# Side-Chain Substitutions in a Minibinder Interface on a Planctomycetota Phosphoesterase

The target was a phosphoesterase from Planctomycetota, possibly one domain of the full protein.

Target sequence: MKIGAIADTHDNLPAIGAALKYFQEQGVEAILHAGDYCAPFALKRLLQTRIPLEGIYGNCDGEREGLAKLLPSLANGPRHLELGGKKICLTHDRSRLQHDAFEASDILLFAHTHEPLVERHEGRLVINPGECAGWLTGRCTVAIIDTDTLAADIKEVYKQERS

Starting minibinder, the first working design: GEEIREYYKKFSDEELFNWLKRKLKRIKRDKKLLKKGGISKKERRDAEREIIIIRRTVLQLDKYIGKYRVKNKKEYEKLIKEIR

Folding the sequences together gives this model.
């Protein structure tokens, strides 16, 4: 199963649009958002895809009523999902995660640092898709996770001017 | 950019002002934390980073909807100036 991983979209509608186009072109079957949308209008843009989307809240997601109205399944992390036969732990700020919270998971998907990361630890995939918004780095990144191979690839889908 | 402007045009004036006021409230909180001191290195970095993100987010939105005029233009311009 191909999963699109995205986080830290921070109201950047052009970057969100580029990410959704890339996920569609790559045949992504589900999208996981690790938080920091941040406003309901940005989540509304994300939901304009036909690809099923699930997610958690991040630190900037204060408009909870508006976000929940658009996607009632949104939850506080850590959130545990099963997709493509793999157990996924979805969290925003990994530094706040209890040590055992992801021990049973095949995939740990996190965000918050705005730095893309792909690592393997004892057969577990640990991934941060980076900052989709690019406000800090200028590099708007997302990831594709392949559950069959337990691998992930980071992709720069847009360049964000930071003037 | 014309298609990007179409996304921004779909938001009401009320939604836009509420969004701007929330961004301003967060920047003010972060500046107060940085000024107060006694916070961890992580808390300082998170606050500094959030200020940068909000400023850049608001600057881009203003660039695309600057011609999408709100009824209360003075309040809009005041909020933009306070966030910058």
């Amino acid at each position: 199963m191909k999963i699109g991983a995205i986080a830290d979209t921070h109201d950047n509608l052009p970057a969100i649009g580029a990410a959704l186009k890339y996920f569609q072109e790559q045949g992504v079957e589900a999208i996981l958002h690790a938080g920091d949308y941040c406003a309901p209008f940005a989540l509304k843009r994300l939901l304009q895809t036909r690809i099923p989307l699930e997610g958690i809240y991040g630190n900037c997601d204060g408009e909870r009523e508006g976000l929940a109205k658009l996607l009632p399944s949104l939850a506080n992390g850590p959130r545990h999902l099963e997709l493509g036969g793999k157990k996924i732990c979805l969290t925003h700020d990994r530094s706040r995660l209890q040590h055992d919270a992801f021990e049973a998971s095949d995939i740990l998907l996190f965000a918050h640092t705005h730095e893309p990361l792909v690592e393997r630890h004892e057969g577990r995939l640990v991934i941060n898709p980076g900052e989709c918004a690019g406000w800090l780095t200028g590099r708007c990144t997302v990831a594709i996770i392949d559950t069959d191979t337990l691998a992930a690839d980071i992709k720069e889908v847009y360049k964000q001017e930071r003037s | 950019g014309e298609e990007i402007r179409e996304y921004y045009k779909k938001f009401s004036d009320e939604e836009l002002f509420n969004w701007l006021k929330r961004k301003l409230k967060r920047i003010k909180r972060d500046k107060k934390l940085l000024k107060k001191g006694g916070i961890s290195k992580k808390e300082r970095r998170d606050a500094e980073r959030e200020i940068i993100i909000i400023r850049r987010t608001v600057l881009q939105l203003d660039k695309y909807i600057g011609k999408y005029r709100v009824k209360n233009k003075k309040e809009y311009e005041k909020l933009i100036k306070e966030i910058r």

Every structure described here was computed, and so was every outcome: a "binding effect" in this text is a prediction, not a measurement.

## The first helix and the loop after it

The first variant carried Y7F/R26N, and its predicted standing matched that of the working design, which stayed unchanged. Y7, on the binder's first helix, lay against target residues L13 and R45, and F7 kept both contacts. R26, on the second helix, made only slight contact with target N59 and C60, and N26 made none that lasted. Binder K42 gained a hydrogen bond to target H112. The ring of residue 7 probably supplied most of its contact, so the loss of a hydroxyl cost little.

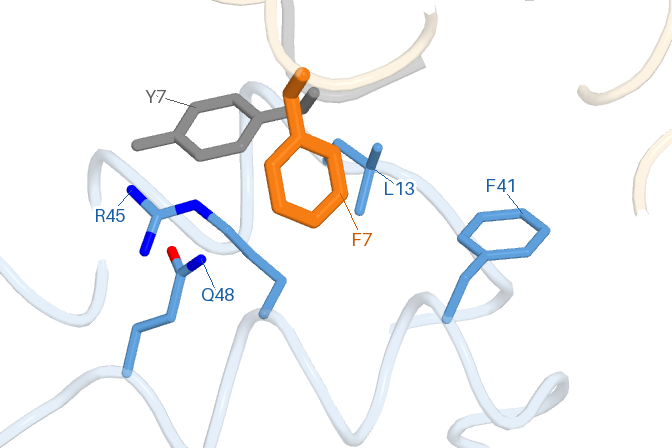
Close-up of Y7F with target residues L13, F41, R45 and Q48; the old side chain is gray, the new one orange and the target blue. Dashes in these pictures mark polar contacts in a single prediction; the text counts only contacts that most of the models share.

Modeling suggested that, upon R26Q/L59R, the binder retained its affinity for the target; neither substitution was carried forward. Q26, like N26 before it, lost the light contact with target N59 and C60. L59, on the third helix, grazed S163 at the end of the target chain, and R59 did no more. Both positions appeared to lie at the margin of the interface at this stage, where a change of polarity or charge had little to act on.

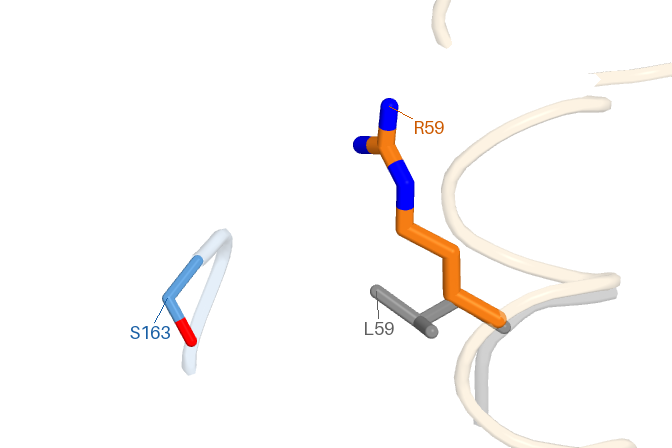
Close-up of L59R with target residue S163.

For F11V/N72D, the predicted interface was likely better than that of the working design, and both substitutions were carried forward. F11, in the loop after the first helix, rested on target F41, and the smaller V11 still did. N72, in a later loop, had no steady target contact before or after. Elsewhere, the side chain of binder Y8 gained hydrogen bonds to the backbone of target D11 and L13, and binder E15 formed a salt bridge with target K44, while Q60 lost its hydrogen bond to target Q160. The new polar contacts may account for the gain, but the pair was not separated, so neither substitution can claim it.

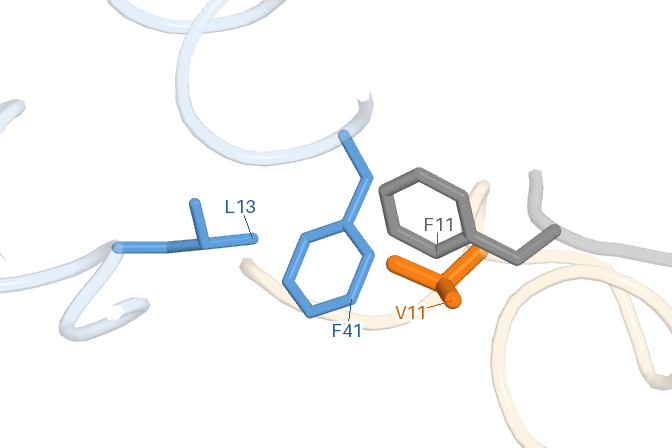
Close-up of F11V with target residues L13 and F41.

## The E63 loop and the middle of the third helix

By the model's reckoning, the R22F/D46N variant was as good a binder as the working design, which was kept. R22, on the second helix, had a salt bridge with target E63 and a hydrogen bond to the backbone of G62; F22 replaced these with nonpolar contact against the same two residues. D46, on the third helix, hydrogen-bonded to target H112 but sat near the like-charged D93, and N46 kept only a faint touch on H112. Binder K42 gained a hydrogen bond to target S95, E50 reached C60, and Q60 regained its bond to Q160, while R26 lost C60 and I53 lost H114. These gains may have offset the lost charge pairing.

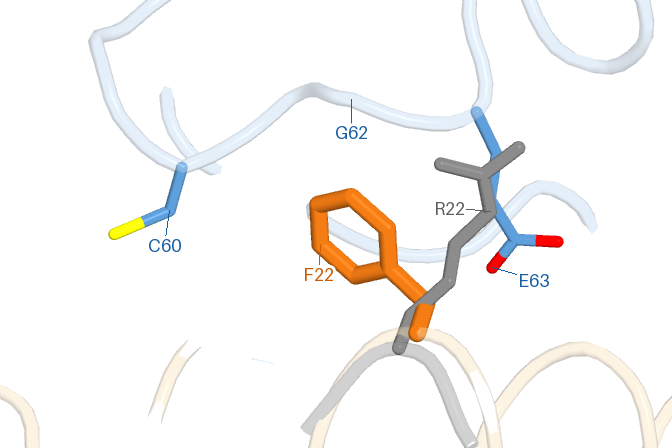
Close-up of R22F with target residues C60, G62 and E63.

The next variant, D46N/T57R, was predicted to underperform the working design and was set aside. N46 again gave up the hydrogen bond to target H112. T57, on the third helix, had been bonded to target W135 and packed against it; R57 kept the packing, added contact with H10 and formed a salt bridge with D11, but lost the hydrogen bond. K42 gained a bond to S95, and R26 and I53 again lost C60 and H114. Since D46N had been tolerated alongside R22F, suspicion falls on T57R, though without proof. A long, charged side chain may suit this aromatic spot poorly, even with an acidic partner nearby.

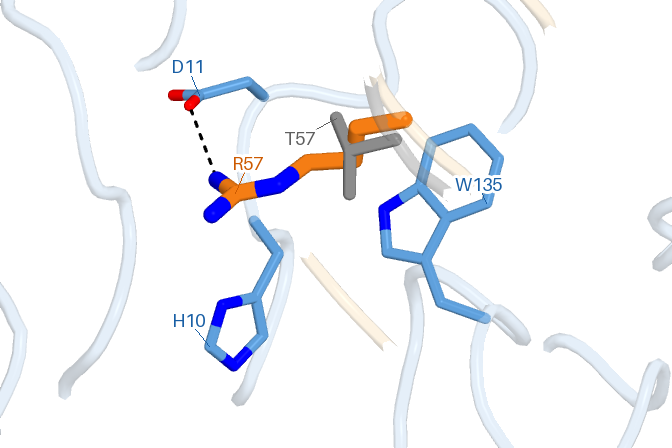
Close-up of T57R with target residues H10, D11 and W135.

Modeling suggested that, upon E15M/I53A, the binder lost much of its affinity for the target; the working design stood. E15, on the second helix, had lain against target F41 and paired with K44, whereas M15 held no steady contact. I53, on the third helix, had been buried among target H10, H114, W135 and L136, and A53 reached only L136. The likely reason is the loss of nonpolar contact at both sites, though their separate shares are unknown.

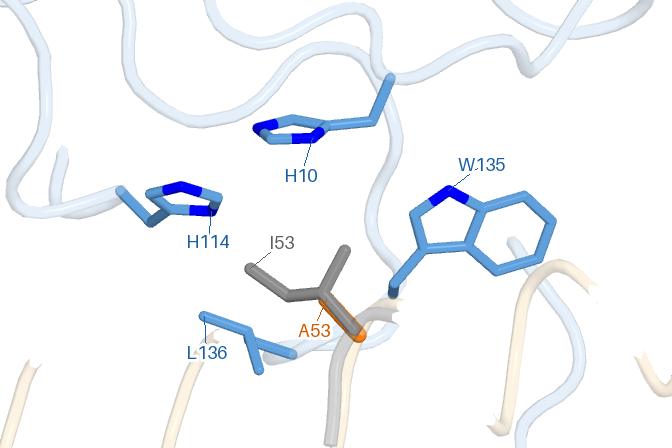
Close-up of I53A with target residues H10, H114, W135 and L136.

## Around P14, F41 and C60

For Y7A/R22S, the predicted interface was likely better than that of the working design, so A7 and S22 joined V11 and D72. A7 still rested on target L13 and P14, as Y7 had. S22 stayed against target E63 but gave up the salt bridge and the hydrogen bond to the G62 backbone. Elsewhere, the side chain of binder R49 gained a hydrogen bond to the backbone of target T113, E50 reached C60, and Q60 bonded to Q160; I53 lost H114. The contacts gained on the third helix may have outweighed those lost at position 22, but the two substitutions were not tested apart.

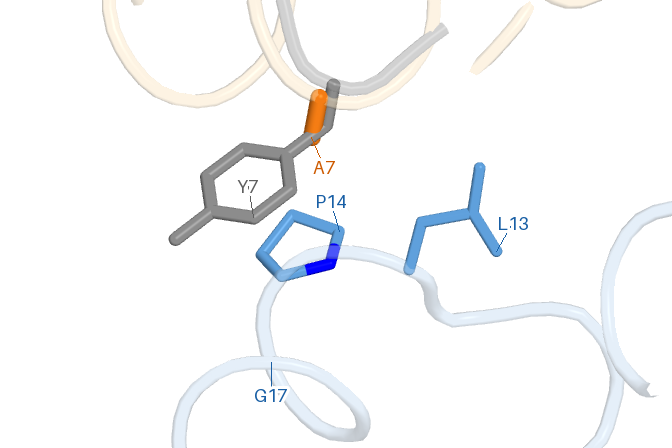
Close-up of Y7A with target residues L13, P14 and G17.

By the model's reckoning, the E15Y/R56S variant was a far weaker binder than the working design, which was retained. Y15 kept target F41 and exchanged the K44 salt bridge for packing and a hydrogen bond with E63. R56, on the third helix, had bonded to the backbone of target W135 and lain against W135 and R162, despite the like charge of R162; S56 touched only W135. T57 gained contact with D11, and Q60 with N12 and P14, but A7 lost L13 and P14, and Y8 lost its bond to the D11 backbone. Serine is probably too short to replace arginine's reach, though the larger tyrosine may also have disturbed the first helix.

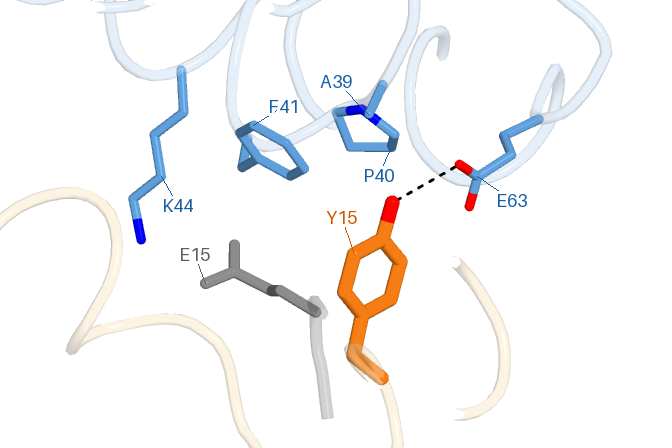
Close-up of E15Y with target residues A39, P40, F41, K44 and E63.

The K42R/K81R variant was predicted to match the working design, which did not change. K42, on the third helix, formed a salt bridge with target D93 close to the like-charged R96; R42 kept the salt bridge and added a hydrogen bond to S95. K81, on the last helix, had no steady target contact, nor did R81. The positive charge facing D93 was preserved, which plausibly explains the small effect.

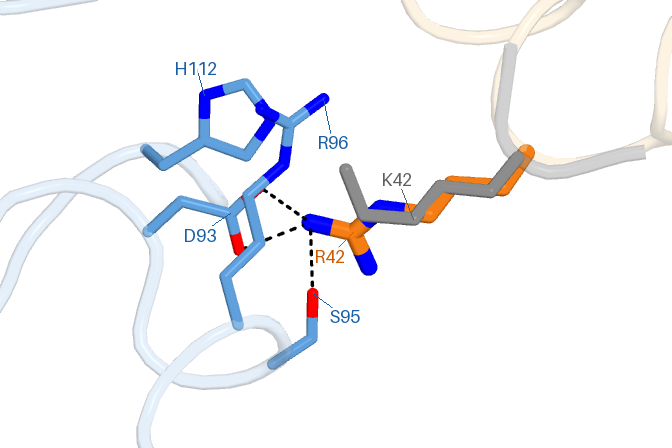
Close-up of K42R with target residues D93, S95, R96 and H112.

Modeling suggested that, upon R26L/I52L, the binder retained its affinity for the target, and the working design was kept. R26 now lay on target C60 and hydrogen-bonded to the backbone of N59; L26 kept only C60. I52, on the third helix, rested on target L136, as did L52. K42 gained a bond to S95, D46 packed against H112 and E50 bonded to N59, while A7 lost L13 and R49 lost the T113 backbone. Leucine and isoleucine are similar in size and polarity, so little change at position 52 is unsurprising.

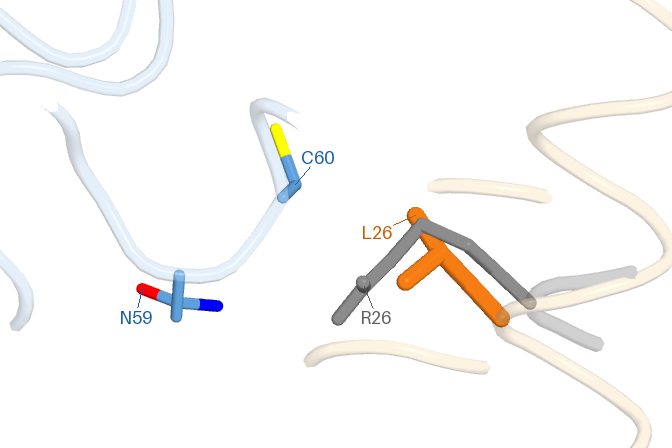
Close-up of R26L with target residues N59 and C60.

## The Y8 pocket and the W135 surface

For Y8R/E50K, the predicted interface was likely far worse than that of the working design, which remained in place. Y8, on the first helix, had packed against target L13, P14 and F41 and bonded to the backbone of D11 and L13; R8 held no steady contact at all. E50, on the third helix, lay against target C60, and so did K50. E3 gained contact with P14 while A7 lost it. The collapse of the aromatic contacts at position 8 is the likelier cause, although E50K was not tested alone.

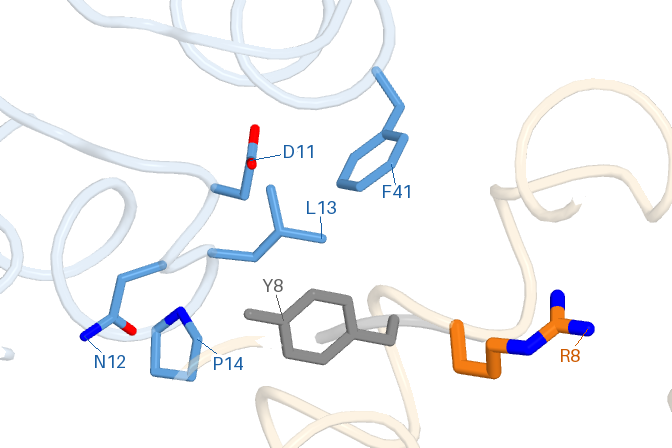
Close-up of Y8R with target residues D11, N12, L13, P14 and F41.

By the model's reckoning, the E50Q/Q60D variant was as good a binder as the working design, and neither substitution was adopted. Q50 only skimmed target H10, N59 and C60. Q60, on the third helix, had packed on target W135 and bonded to Q160; D60 kept W135 alone. K42 gained a bond to S95 and I53 regained H114, while A7 lost L13 and R49 lost the T113 backbone. The retained contact with W135 may have mattered more than the bond to Q160.

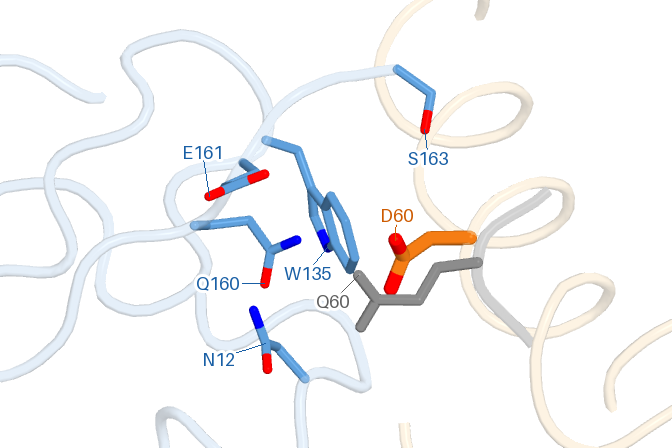
Close-up of Q60D with target residues N12, W135, Q160, E161 and S163.

The E15I/T57Q variant was predicted to perform on a par with the working design, which was left as it was. I15 kept target F41 but could not pair with K44. Q57 stayed against target W135 and exchanged its hydrogen bond there for one to the backbone of H10. E3 gained Y158, and R49 gained H112 and H114; W19 lost A39, S22 lost E63 and R26 lost its bond to the N59 backbone. Nonpolar contact with F41 may partly stand in for the lost charge pair.

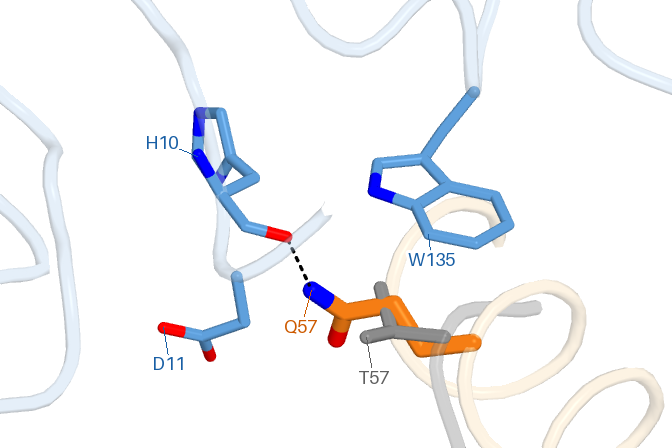
Close-up of T57Q with target residues H10, D11 and W135.

Modeling suggested that, upon E15H/R49Y, the binder lost affinity for the target, and the working design was retained. H15 had no steady contact, so both F41 and K44 were lost. R49, on the third helix, had bonded to the backbone of target T113 and packed on L136; Y49 barely reached L136. A7 also lost L13, and Q60 lost Q160. Two anchoring contacts disappeared together, and their effects cannot be divided.

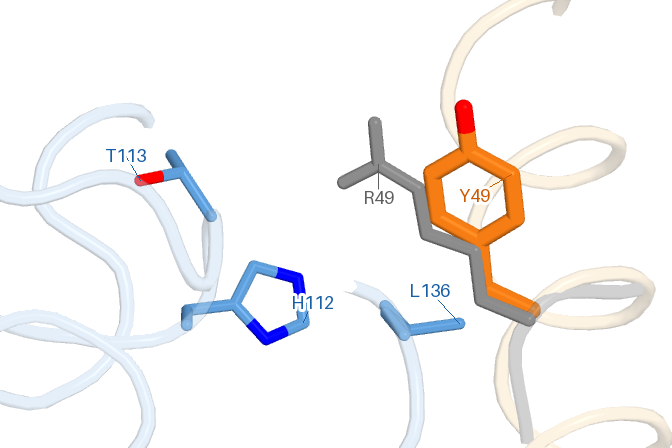
Close-up of R49Y with target residues H112, T113 and L136.

For W19F/I53V, the predicted interface was likely equal to that of the working design, so W19 and I53 stayed. F19, on the second helix, kept the packing on target D11, A39 and F41 but lost the hydrogen bond to D11. V53 still touched H10, W135 and L136. K42 gained S95, D46 packed on H112 and R49 on H114, while R49 lost the T113 backbone. Both replacements stayed nonpolar and fairly bulky, which probably preserved most of the contact.

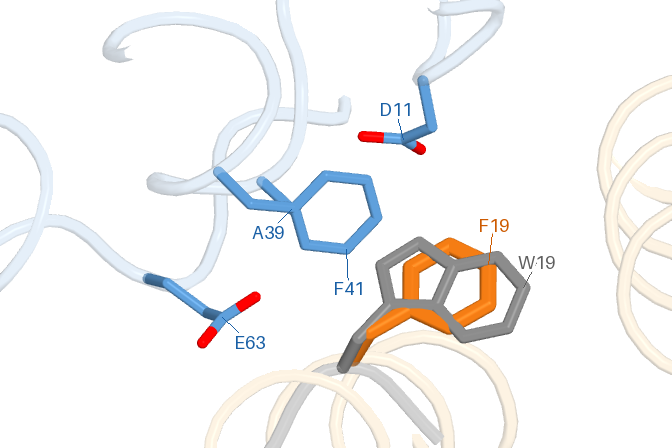
Close-up of W19F with target residues D11, A39, F41 and E63.

## The final interface and what this target wants

The best design overall combined Y7A, F11V, R22S and N72D, and was predicted to be a far stronger binder than the starting design.

Final design: GEEIREAYKKVSDEELFNWLKSKLKRIKRDKKLLKKGGISKKERRDAEREIIIIRRTVLQLDKYIGKYRVKDKKEYEKLIKEIR

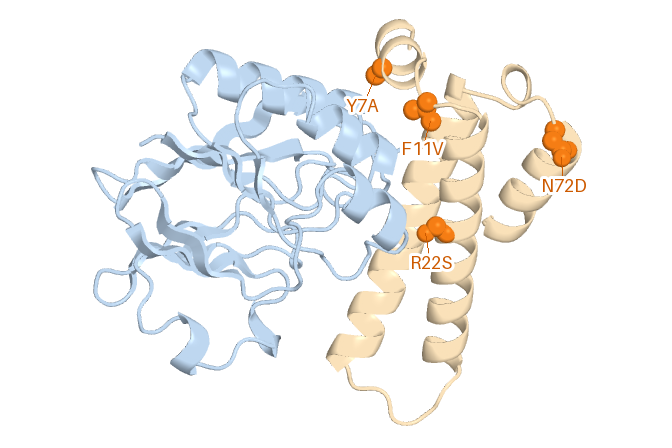
The whole final complex, with the target pale blue, the binder pale orange and the side chains that differ from the start shown as orange spheres.

The predictions favor a binder that covers target L13, P14 and F41 with nonpolar and aromatic side chains. Tyrosine at position 8 appeared central, and arginine there is best avoided. Position 7 accepted phenylalanine and, in an improved pair, alanine; valine at 11 also arrived in an improved pair. Position 19 tolerated either large aromatic. At position 15, the side chain should keep its hold on F41: glutamate did so while pairing with K44, and isoleucine was tolerated, whereas methionine and histidine lost the contact in weaker variants. Tyrosine kept F41 yet also appeared in a much weaker variant, so contact alone is no guarantee.

Against H10, W135 and L136, position 53 favors a branched nonpolar residue, isoleucine or valine, over alanine. Position 57 suits a small or medium uncharged polar residue better than arginine. Arginine at 49 and 56 seems worth keeping, though each was replaced only alongside a change at 15. A positive charge at 42 suits D93, with lysine and arginine equally acceptable.

The rim was more forgiving. Positions 26, 50 and 60 tolerated several replacements, and near E63 position 22 accepted phenylalanine and serine, so a salt bridge there appears dispensable. Because substitutions came in pairs, these preferences remain provisional.